The target was a tetratrico peptide repeat group 5 domain-containing protein from Lacticaseibacillus camelliae, possibly one domain of it. The site was largely helical, a hydrophobic surface bordered by charged side chains and a short loop.

Target sequence: MLDEDGRRRYLQQLVQRASELAKDHRSTWQIWTALGQAQLDLGDHQGAAATLHAARTACAPAAPITYLALAIAYAARNWRGVTQALHTLSDQPLGDLTAQQQETLTLLRRGADETG

Starting antibody Fv: VH: QVQLVQSGAEVKKPGSSVKVSCKASGGTFSLHEIGWVRQAPGQGLEWVGSVEPIFGSVNYARKFQGRVTITADKSSNIAYMELTSLRFEDTAVYYCARGPGYIRKRAKIRGSLALEVWGQGTTVTVSS VL: QSALTQPPSASGSPGQSVTISCTGTYNEIGDDNSVSWYQQHAGKVPKLMIFENKPADSGVPDRFSGSKSGNTASLTVSGLQAEDEADYYCSSDVRSLNQLVFGGGTKLTVL

Here is the predicted structure of the unmutated complex.
């Protein structure tokens, strides 16, 4: 695994590459969500929010895009936003989410007051 | 009924590193914040940093930027704090503590960090 | 990072009320940041007493209360009892900086 400086440079290159690919593949949610997640990993919350907005304009609704919205809201401790994203996810097919992402949804729907 | 159990006391030389563990028993911390707070002898409480295990978000006190790494393993319910380049003034008791996290009953209010459940503390002594 | 300002000590007689102040900047307290209060008896771990100006759980006596006005948060202990003798710390979750900031602490003596 790369050291912290190497990881940061990798993520910066990923952001640049994903931004370029998104221009040619605007309806491909995989590119938009990879971009948004890399921006969150770099601490670029404003960039991630802009990416989310662009993805919603360019793509049909998809669970991975709503999951990105969930992650952004949680990092901001915007619990209303978390609740809204969870509500939206209840109406979406979840097959494009990883098993770990689906487990996270289960935990969030129960909340800390139910998991102990 | 949740308890936080920390690793044992450490004696370290200046310039070395220490890694303190914090295991939640009787509960989980994946949706809770885990904070680290230290207290030097005869002194007040000082926040070191925190982690939100569910998404891995970390915040460090500015004073410790570059010297501290906080991690969490949500599958094992263990959080870690590693402090490097130790100095005599790093001698303190280091506490882990759990915050409220995402609580659905309170989901209409803005979240904030408070430290509800505290570990027993880990004494770190930096001595020649 | 600077600590929030608390008086180093406070005192009162049993049955009286004591108020401990916690002062910071607008960005630390005067904004819509959550202020909490912790009690620490000598040799013990801290205990959260006040969260969002209310007792943190049902085990915290109702005689402990918090308030905030301007850049100052206050902890009030009414009906003072001997077991209230402890150190008290405020903290603010400063959202604009993503920092948790503690006050310097107040030693409360029950006379």

HC and LC mark the antibody's heavy and light chains, and numbering is sequential along each chain. Every structure and every mutation's effect was inferred by computation, not measured.

At the start, HC Leu31, Ile54, Phe55 and Tyr102 gathered around target Tyr74 and its nonpolar neighbours. HC Glu33, HC Glu52 and LC Asp93 formed salt bridges with Arg77 in the target's loop.

## Variant 1: HC Arg104→Tyr

Modelling suggested that HC Arg104→Tyr, in CDR-H3, had little effect on recognition of the target. The arginine had lain against target Arg110, its backbone hydrogen-bonded to target Asp113. Tyrosine met target Leu86 and Arg109 instead, apparently an even trade, and arginine was kept.

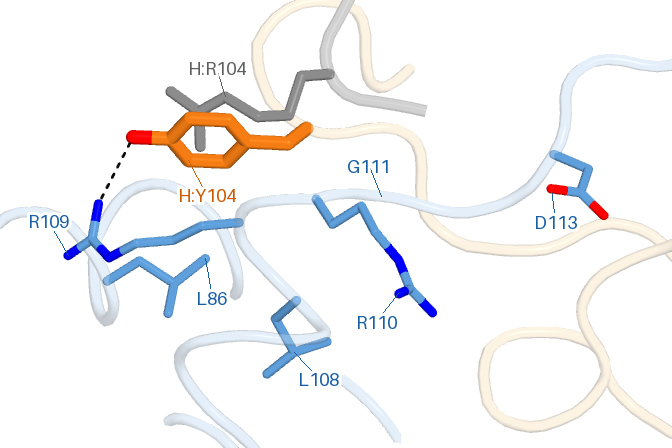
HC Arg104→Tyr near target Leu86, Arg109, Arg110 and Asp113, with the old side chain gray, the new one orange and target residues blue. Dashes in these pictures mark polar contacts in a single prediction; the text follows the consensus of the predictions, so the two can differ.

## Variant 2: HC Val58→Pro

With HC Val58→Pro, in CDR-H2, predicted affinity improved over the start. Valine had made no lasting contact, whereas proline rested against target Asp41 and Gly43 and hydrogen-bonded through its backbone to target His45. Proline restricts backbone rotation, which may have held this segment in a shape suited to that patch. The mutation was carried forward.

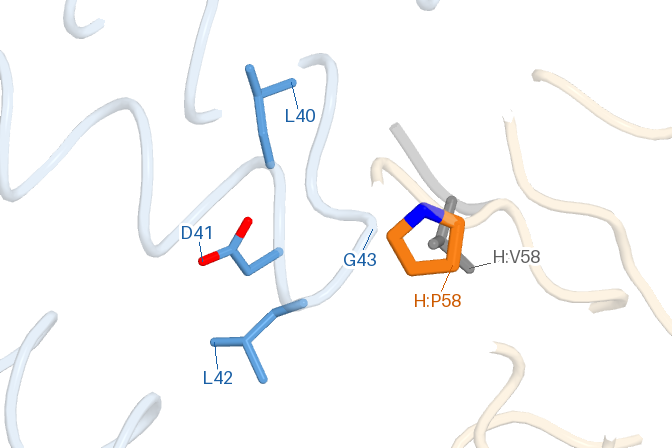
HC Val58→Pro beside target Leu40 to Gly43, with the old binder laid onto the new pose.

## Variant 3: HC Glu52→Gln

The predicted binding call for HC Glu52→Gln, in CDR-H2, was no real change. In the best design so far, the glutamate touched target Tyr74 but no longer paired with target Arg77. Glutamine, whose amide can donate hydrogen bonds, bonded to the backbone of target Tyr74 and Ala75. These bonds brought no evident advantage, and the variant was set aside.

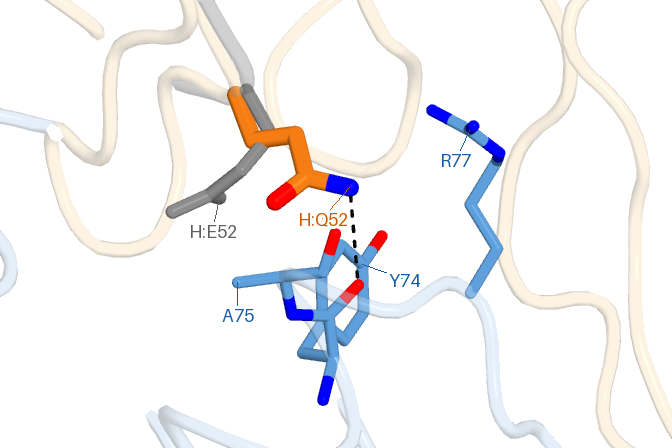
HC Glu52→Gln with target Tyr74, Ala75 and Arg77.

## Variant 4: HC Glu52→Phe

HC Glu52→Phe was modelled as affinity-preserving. The ring reached beyond target Tyr74 to Ala75, Arg77 and Trp79, while HC Ile109 lost its backbone hydrogen bond to target Trp79. The position thus seemed to tolerate an acid, an amide or an aromatic ring. Glutamate stayed.

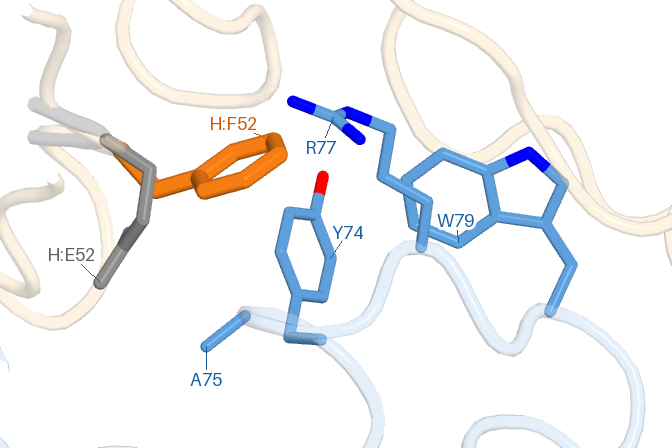
HC Glu52→Phe with target Tyr74, Ala75, Arg77 and Trp79.

## Variant 5: HC Arg104→Tyr with Pro58

HC Arg104→Tyr was tried again, now alongside HC Pro58, and was predicted to reduce binding. By this stage the arginine lay along target Gly111 to Glu114, hydrogen-bonding to the backbone of Ala112 and Asp113. Tyrosine gave this up for contact with target Thr83 and was rejected. A once-neutral mutation probably became costly because the arginine now contributed more.

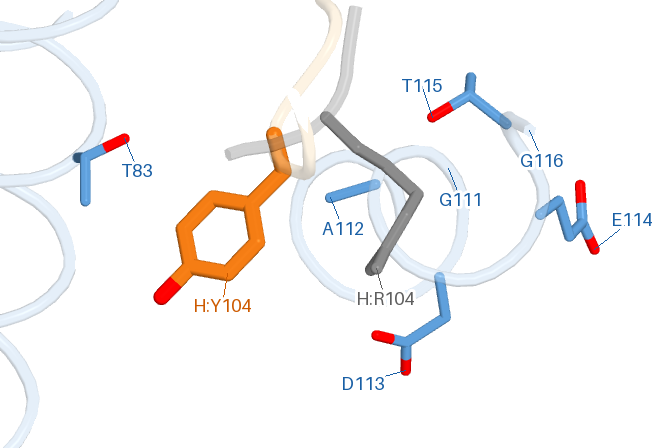
HC Arg104→Tyr with target Thr83 and Gly111 to Gly116.

## Variant 6: HC 30, 52 and 109

Modelling suggested that HC Ser30→Ile, Glu52→Gln and Ile109→Gly together left recognition about the same. HC Ile30, in CDR-H1, only grazed target Leu107, and HC Gln52 again bonded to the target backbone. In CDR-H3, glycine lost the isoleucine's backbone hydrogen bond to target Trp79. Gains and losses may have cancelled, and the set was not adopted.

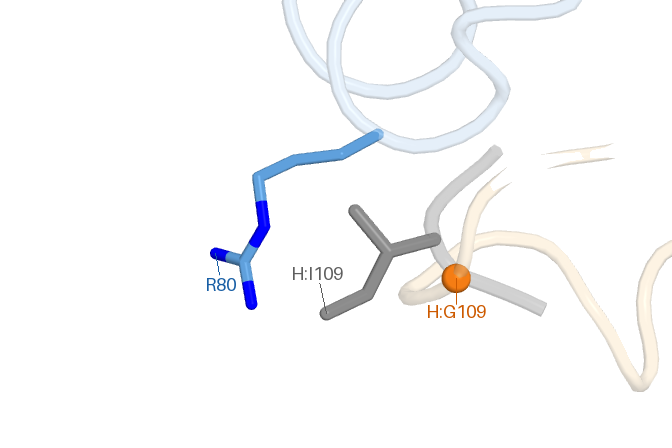
HC Ile109→Gly beside target Arg80.

## Variant 7: HC 58, 109 and 112

With HC Pro58→Val, Ile109→Glu and Ser112→Pro, predicted affinity fell below that of the best design so far. Valine only brushed target Asp41, Gly43 and His45. HC Glu109 exchanged the backbone bond to target Trp79 for a salt bridge with target Arg80, and HC 112 remained peripheral. Given variant 2, losing HC Pro58 plausibly contributed, though the other mutations may have too. None was kept.

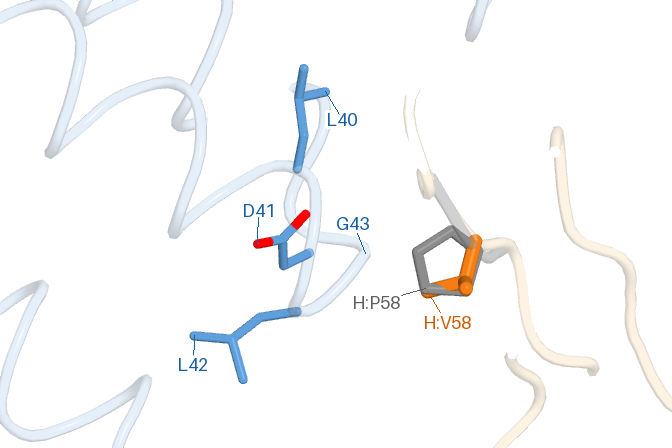
HC Pro58→Val beside target Leu40 to Gly43.

## Variant 8: HC 107, 111 and 112

The predicted binding call for HC Ala107→Leu, Gly111→Ile and Ser112→Glu, all in CDR-H3, was a large loss. Leucine found no stable partner, and glutamate scarcely reached target Arg77. Isoleucine preserved the glycine's backbone bond to that arginine and added contact with target Trp79, while HC Leu31 lost its hydrogen bond to target Tyr74. These contacts did not explain so large a drop, though replacing glycine with a branched residue may have strained the loop. The set was discarded.

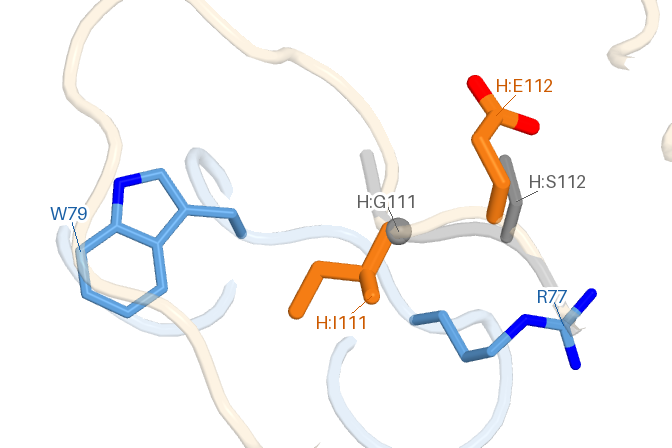
HC Gly111→Ile and Ser112→Glu with target Arg77 and Trp79.

## Variant 9: HC Arg110→Leu

Next came HC Arg110→Leu, in CDR-H3, and the prediction was weaker binding. Both side chains lay against target Asn78, but only arginine could hydrogen-bond to the backbone of target Ala76. That polar link probably mattered, and arginine stayed.

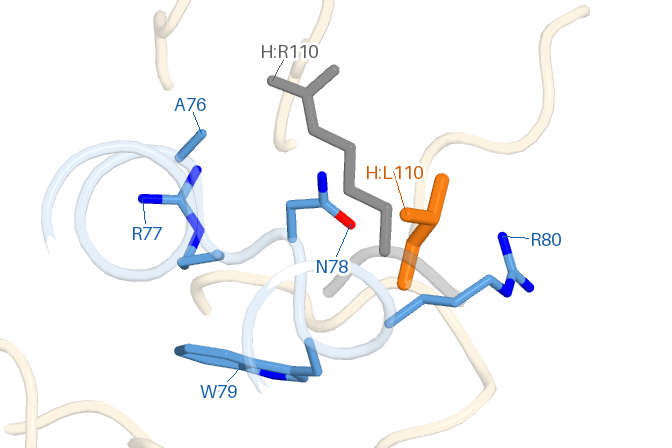
HC Arg110→Leu beside target Ala76 to Arg80.

## Variant 10: HC 30, 52 and 104

Modelling suggested that HC Ser30→Ile, Glu52→Gln and Arg104→Lys did not appreciably alter recognition. Isoleucine settled against target Leu107, and glutamine bonded to the backbone of target Tyr74. Lysine replaced the arginine's hydrogen bonds with a salt bridge to target Asp113. Unlike tyrosine, it preserved a positive charge, which likely suited this acidic stretch. The best design so far was unchanged.

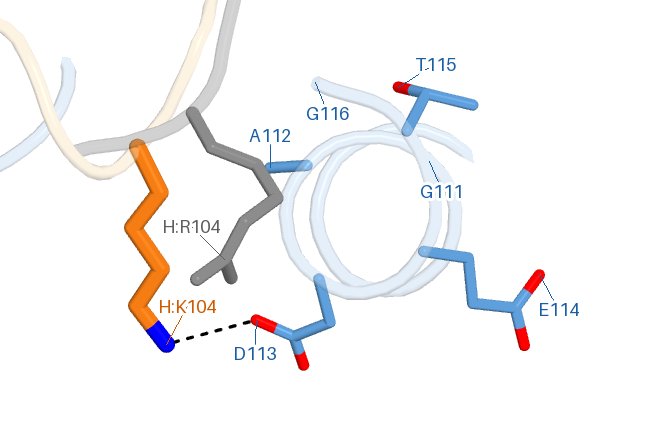
HC Arg104→Lys beside target Gly111 to Gly116.

## Variant 11: HC Ile54→Met

With HC Ile54→Met, in CDR-H2, predicted affinity was retained. Isoleucine had touched target Tyr74, and the longer methionine also reached target Thr104, Leu107 and Leu108. However, HC Leu31 lost its backbone bond to target Tyr74, and HC Tyr102 lost contact with target Val82 and Gly111, perhaps offsetting the extra packing. Isoleucine was kept.

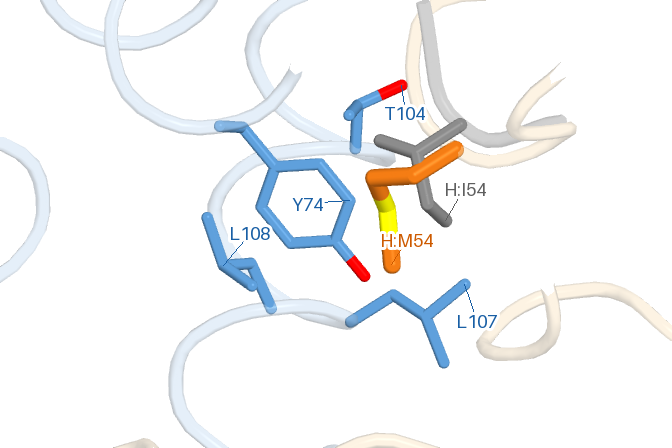
HC Ile54→Met with target Tyr74, Thr104, Leu107 and Leu108.

## Variant 12: HC 52, 57 and 109

The combination of HC Glu52→Gln, Ser57→Thr and Ile109→Gly was modelled as affinity-enhancing. Threonine, a methyl group larger than serine, pressed against target Leu40 and His45, which serine had only skimmed. Glutamine bonded to the backbone of target Tyr74, and glycine made backbone bonds to target Arg80 as well as Trp79. Comparison with variant 6 hinted at a role for threonine, but that variant also carried HC Ile30, so the effect was not isolated. All three mutations were carried forward.

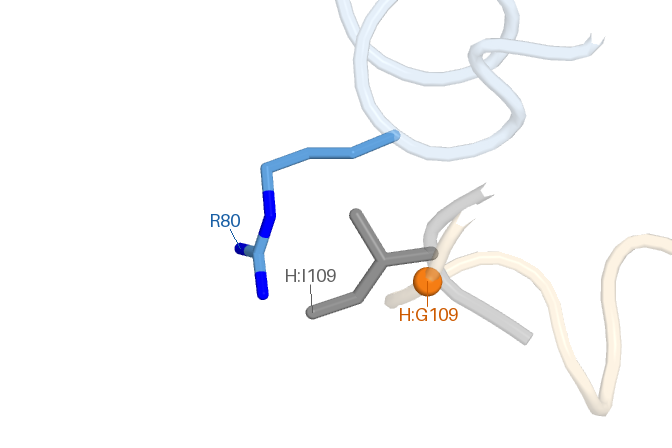
HC Ile109→Gly beside target Arg80.

## Variant 13: HC 30, 103 and 104

For HC Ser30→Ile, Ile103→Ser and Arg104→Lys, the prediction was stronger binding. HC Ile30 made a hydrophobic contact with target Leu107, where serine had had no steady partner. HC 103 hardly met the target before or after, so a small polar residue may have suited it. Lysine kept the backbone bond to target Ala112 and the salt bridge to target Asp113 that arginine made by this stage. Credit could not be divided, and all three were carried forward.

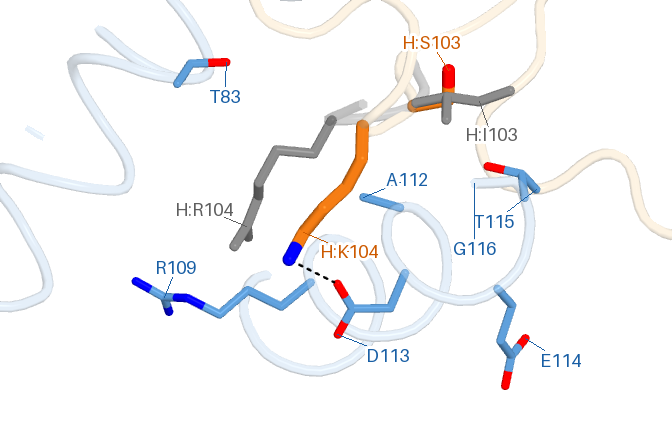
HC Arg104→Lys and Ile103→Ser with target Thr83, Arg109 and Ala112 to Gly116.

## Variant 14: HC 55, 57 and 112

Modelling suggested that HC Phe55→Met, Thr57→Asn and Ser112→Gly hindered recognition. The phenylalanine had spanned target Tyr67, Leu70, Ala71, Tyr74, Thr104 and Leu108, of which methionine retained only Tyr74 and Thr104. Asparagine lost the threonine's packing against target Leu40 and His45, while HC 112 stayed marginal. Thinner packing across CDR-H2 was the likely cause, and the set was rejected.

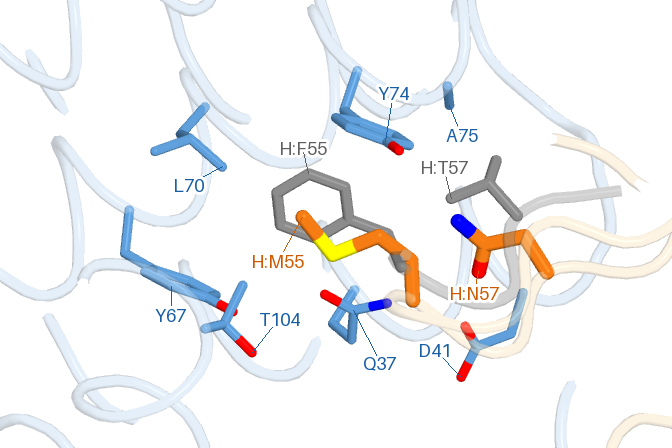
HC Phe55→Met and Thr57→Asn with target Gln37, Asp41, Tyr67, Leu70, Tyr74 and Thr104.

## Variant 15: HC 33, 57 and 103

With HC Glu33→Arg, Thr57→His and Ser103→Thr, predicted affinity fell far below that of the best design so far. In CDR-H1, the salt bridge to target Arg77 gave way to two positive charges side by side. Histidine touched target Leu40 but not His45, and HC 103 remained at the fringe. Charge reversal was the most plausible cause, although it was not tested alone. None was kept.

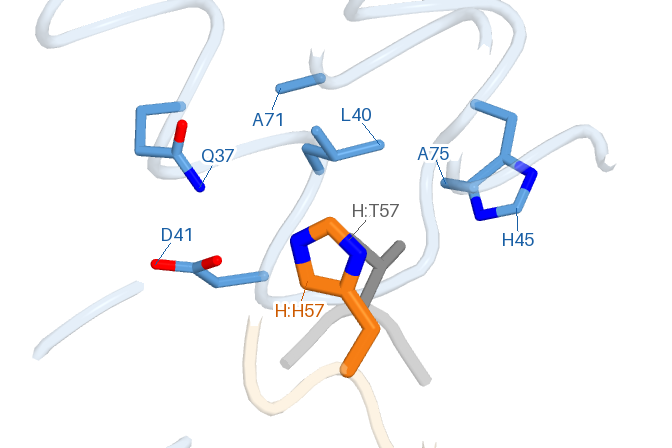
HC Thr57→His with target Gln37, Leu40, Asp41 and His45.

## The resulting design

Variant 13 was the best overall, with a confidently modelled interface and predicted binding far better than at the start. It carried HC Ser30→Ile, Glu52→Gln, Ser57→Thr, Val58→Pro, Ile103→Ser, Arg104→Lys and Ile109→Gly, with the LC unchanged.

Final sequence: VH: QVQLVQSGAEVKKPGSSVKVSCKASGGTFILHEIGWVRQAPGQGLEWVGSVQPIFGTPNYARKFQGRVTITADKSSNIAYMELTSLRFEDTAVYYCARGPGYSKKRAKGRGSLALEVWGQGTTVTVSS VL: QSALTQPPSASGSPGQSVTISCTGTYNEIGDDNSVSWYQQHAGKVPKLMIFENKPADSGVPDRFSGSKSGNTASLTVSGLQAEDEADYYCSSDVRSLNQLVFGGGTKLTVL

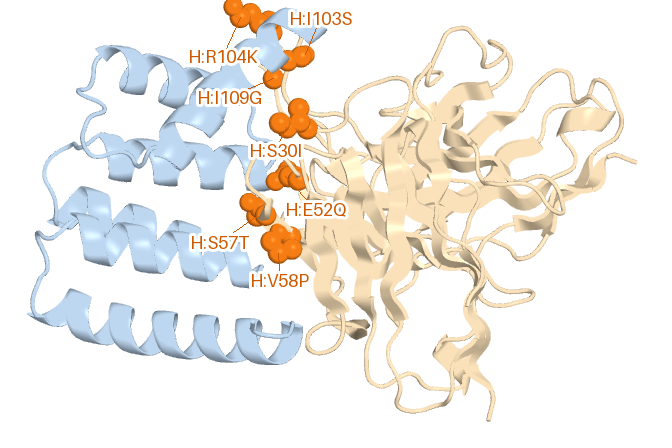
The final complex, target pale blue and binder pale orange, with side chains that differ from the start as orange spheres.

The predictions favored a hydrophobic core around target Tyr74, Leu107 and Leu108, with aromatic rings at HC 55 and 102 and aliphatic side chains at HC 30, 31 and 54, although HC 31 and 102 were never varied. Facing target Leu40 to His45, they favored threonine at HC 57 and proline at HC 58, the only mutation to help when tested alone.

They also favored complementary charges: acids at HC 33 and LC 93 (the latter never varied) for target Arg77, and lysine or arginine at HC 104 for target Asp113. Along the target's loop, the best design had glycines at HC 109 and 111 around a hydrogen-bond-donating side chain, arginine, at HC 110. HC 52 was tolerant, and extra contacts there or at HC 54 brought no predicted gain by themselves.

The predictions argued against leucine at HC 110 and, once HC Pro58 was present, tyrosine at HC 104. Less directly, the combined variants warned against a positive charge at HC 33, bulk at HC 111 and losing the ring at HC 55.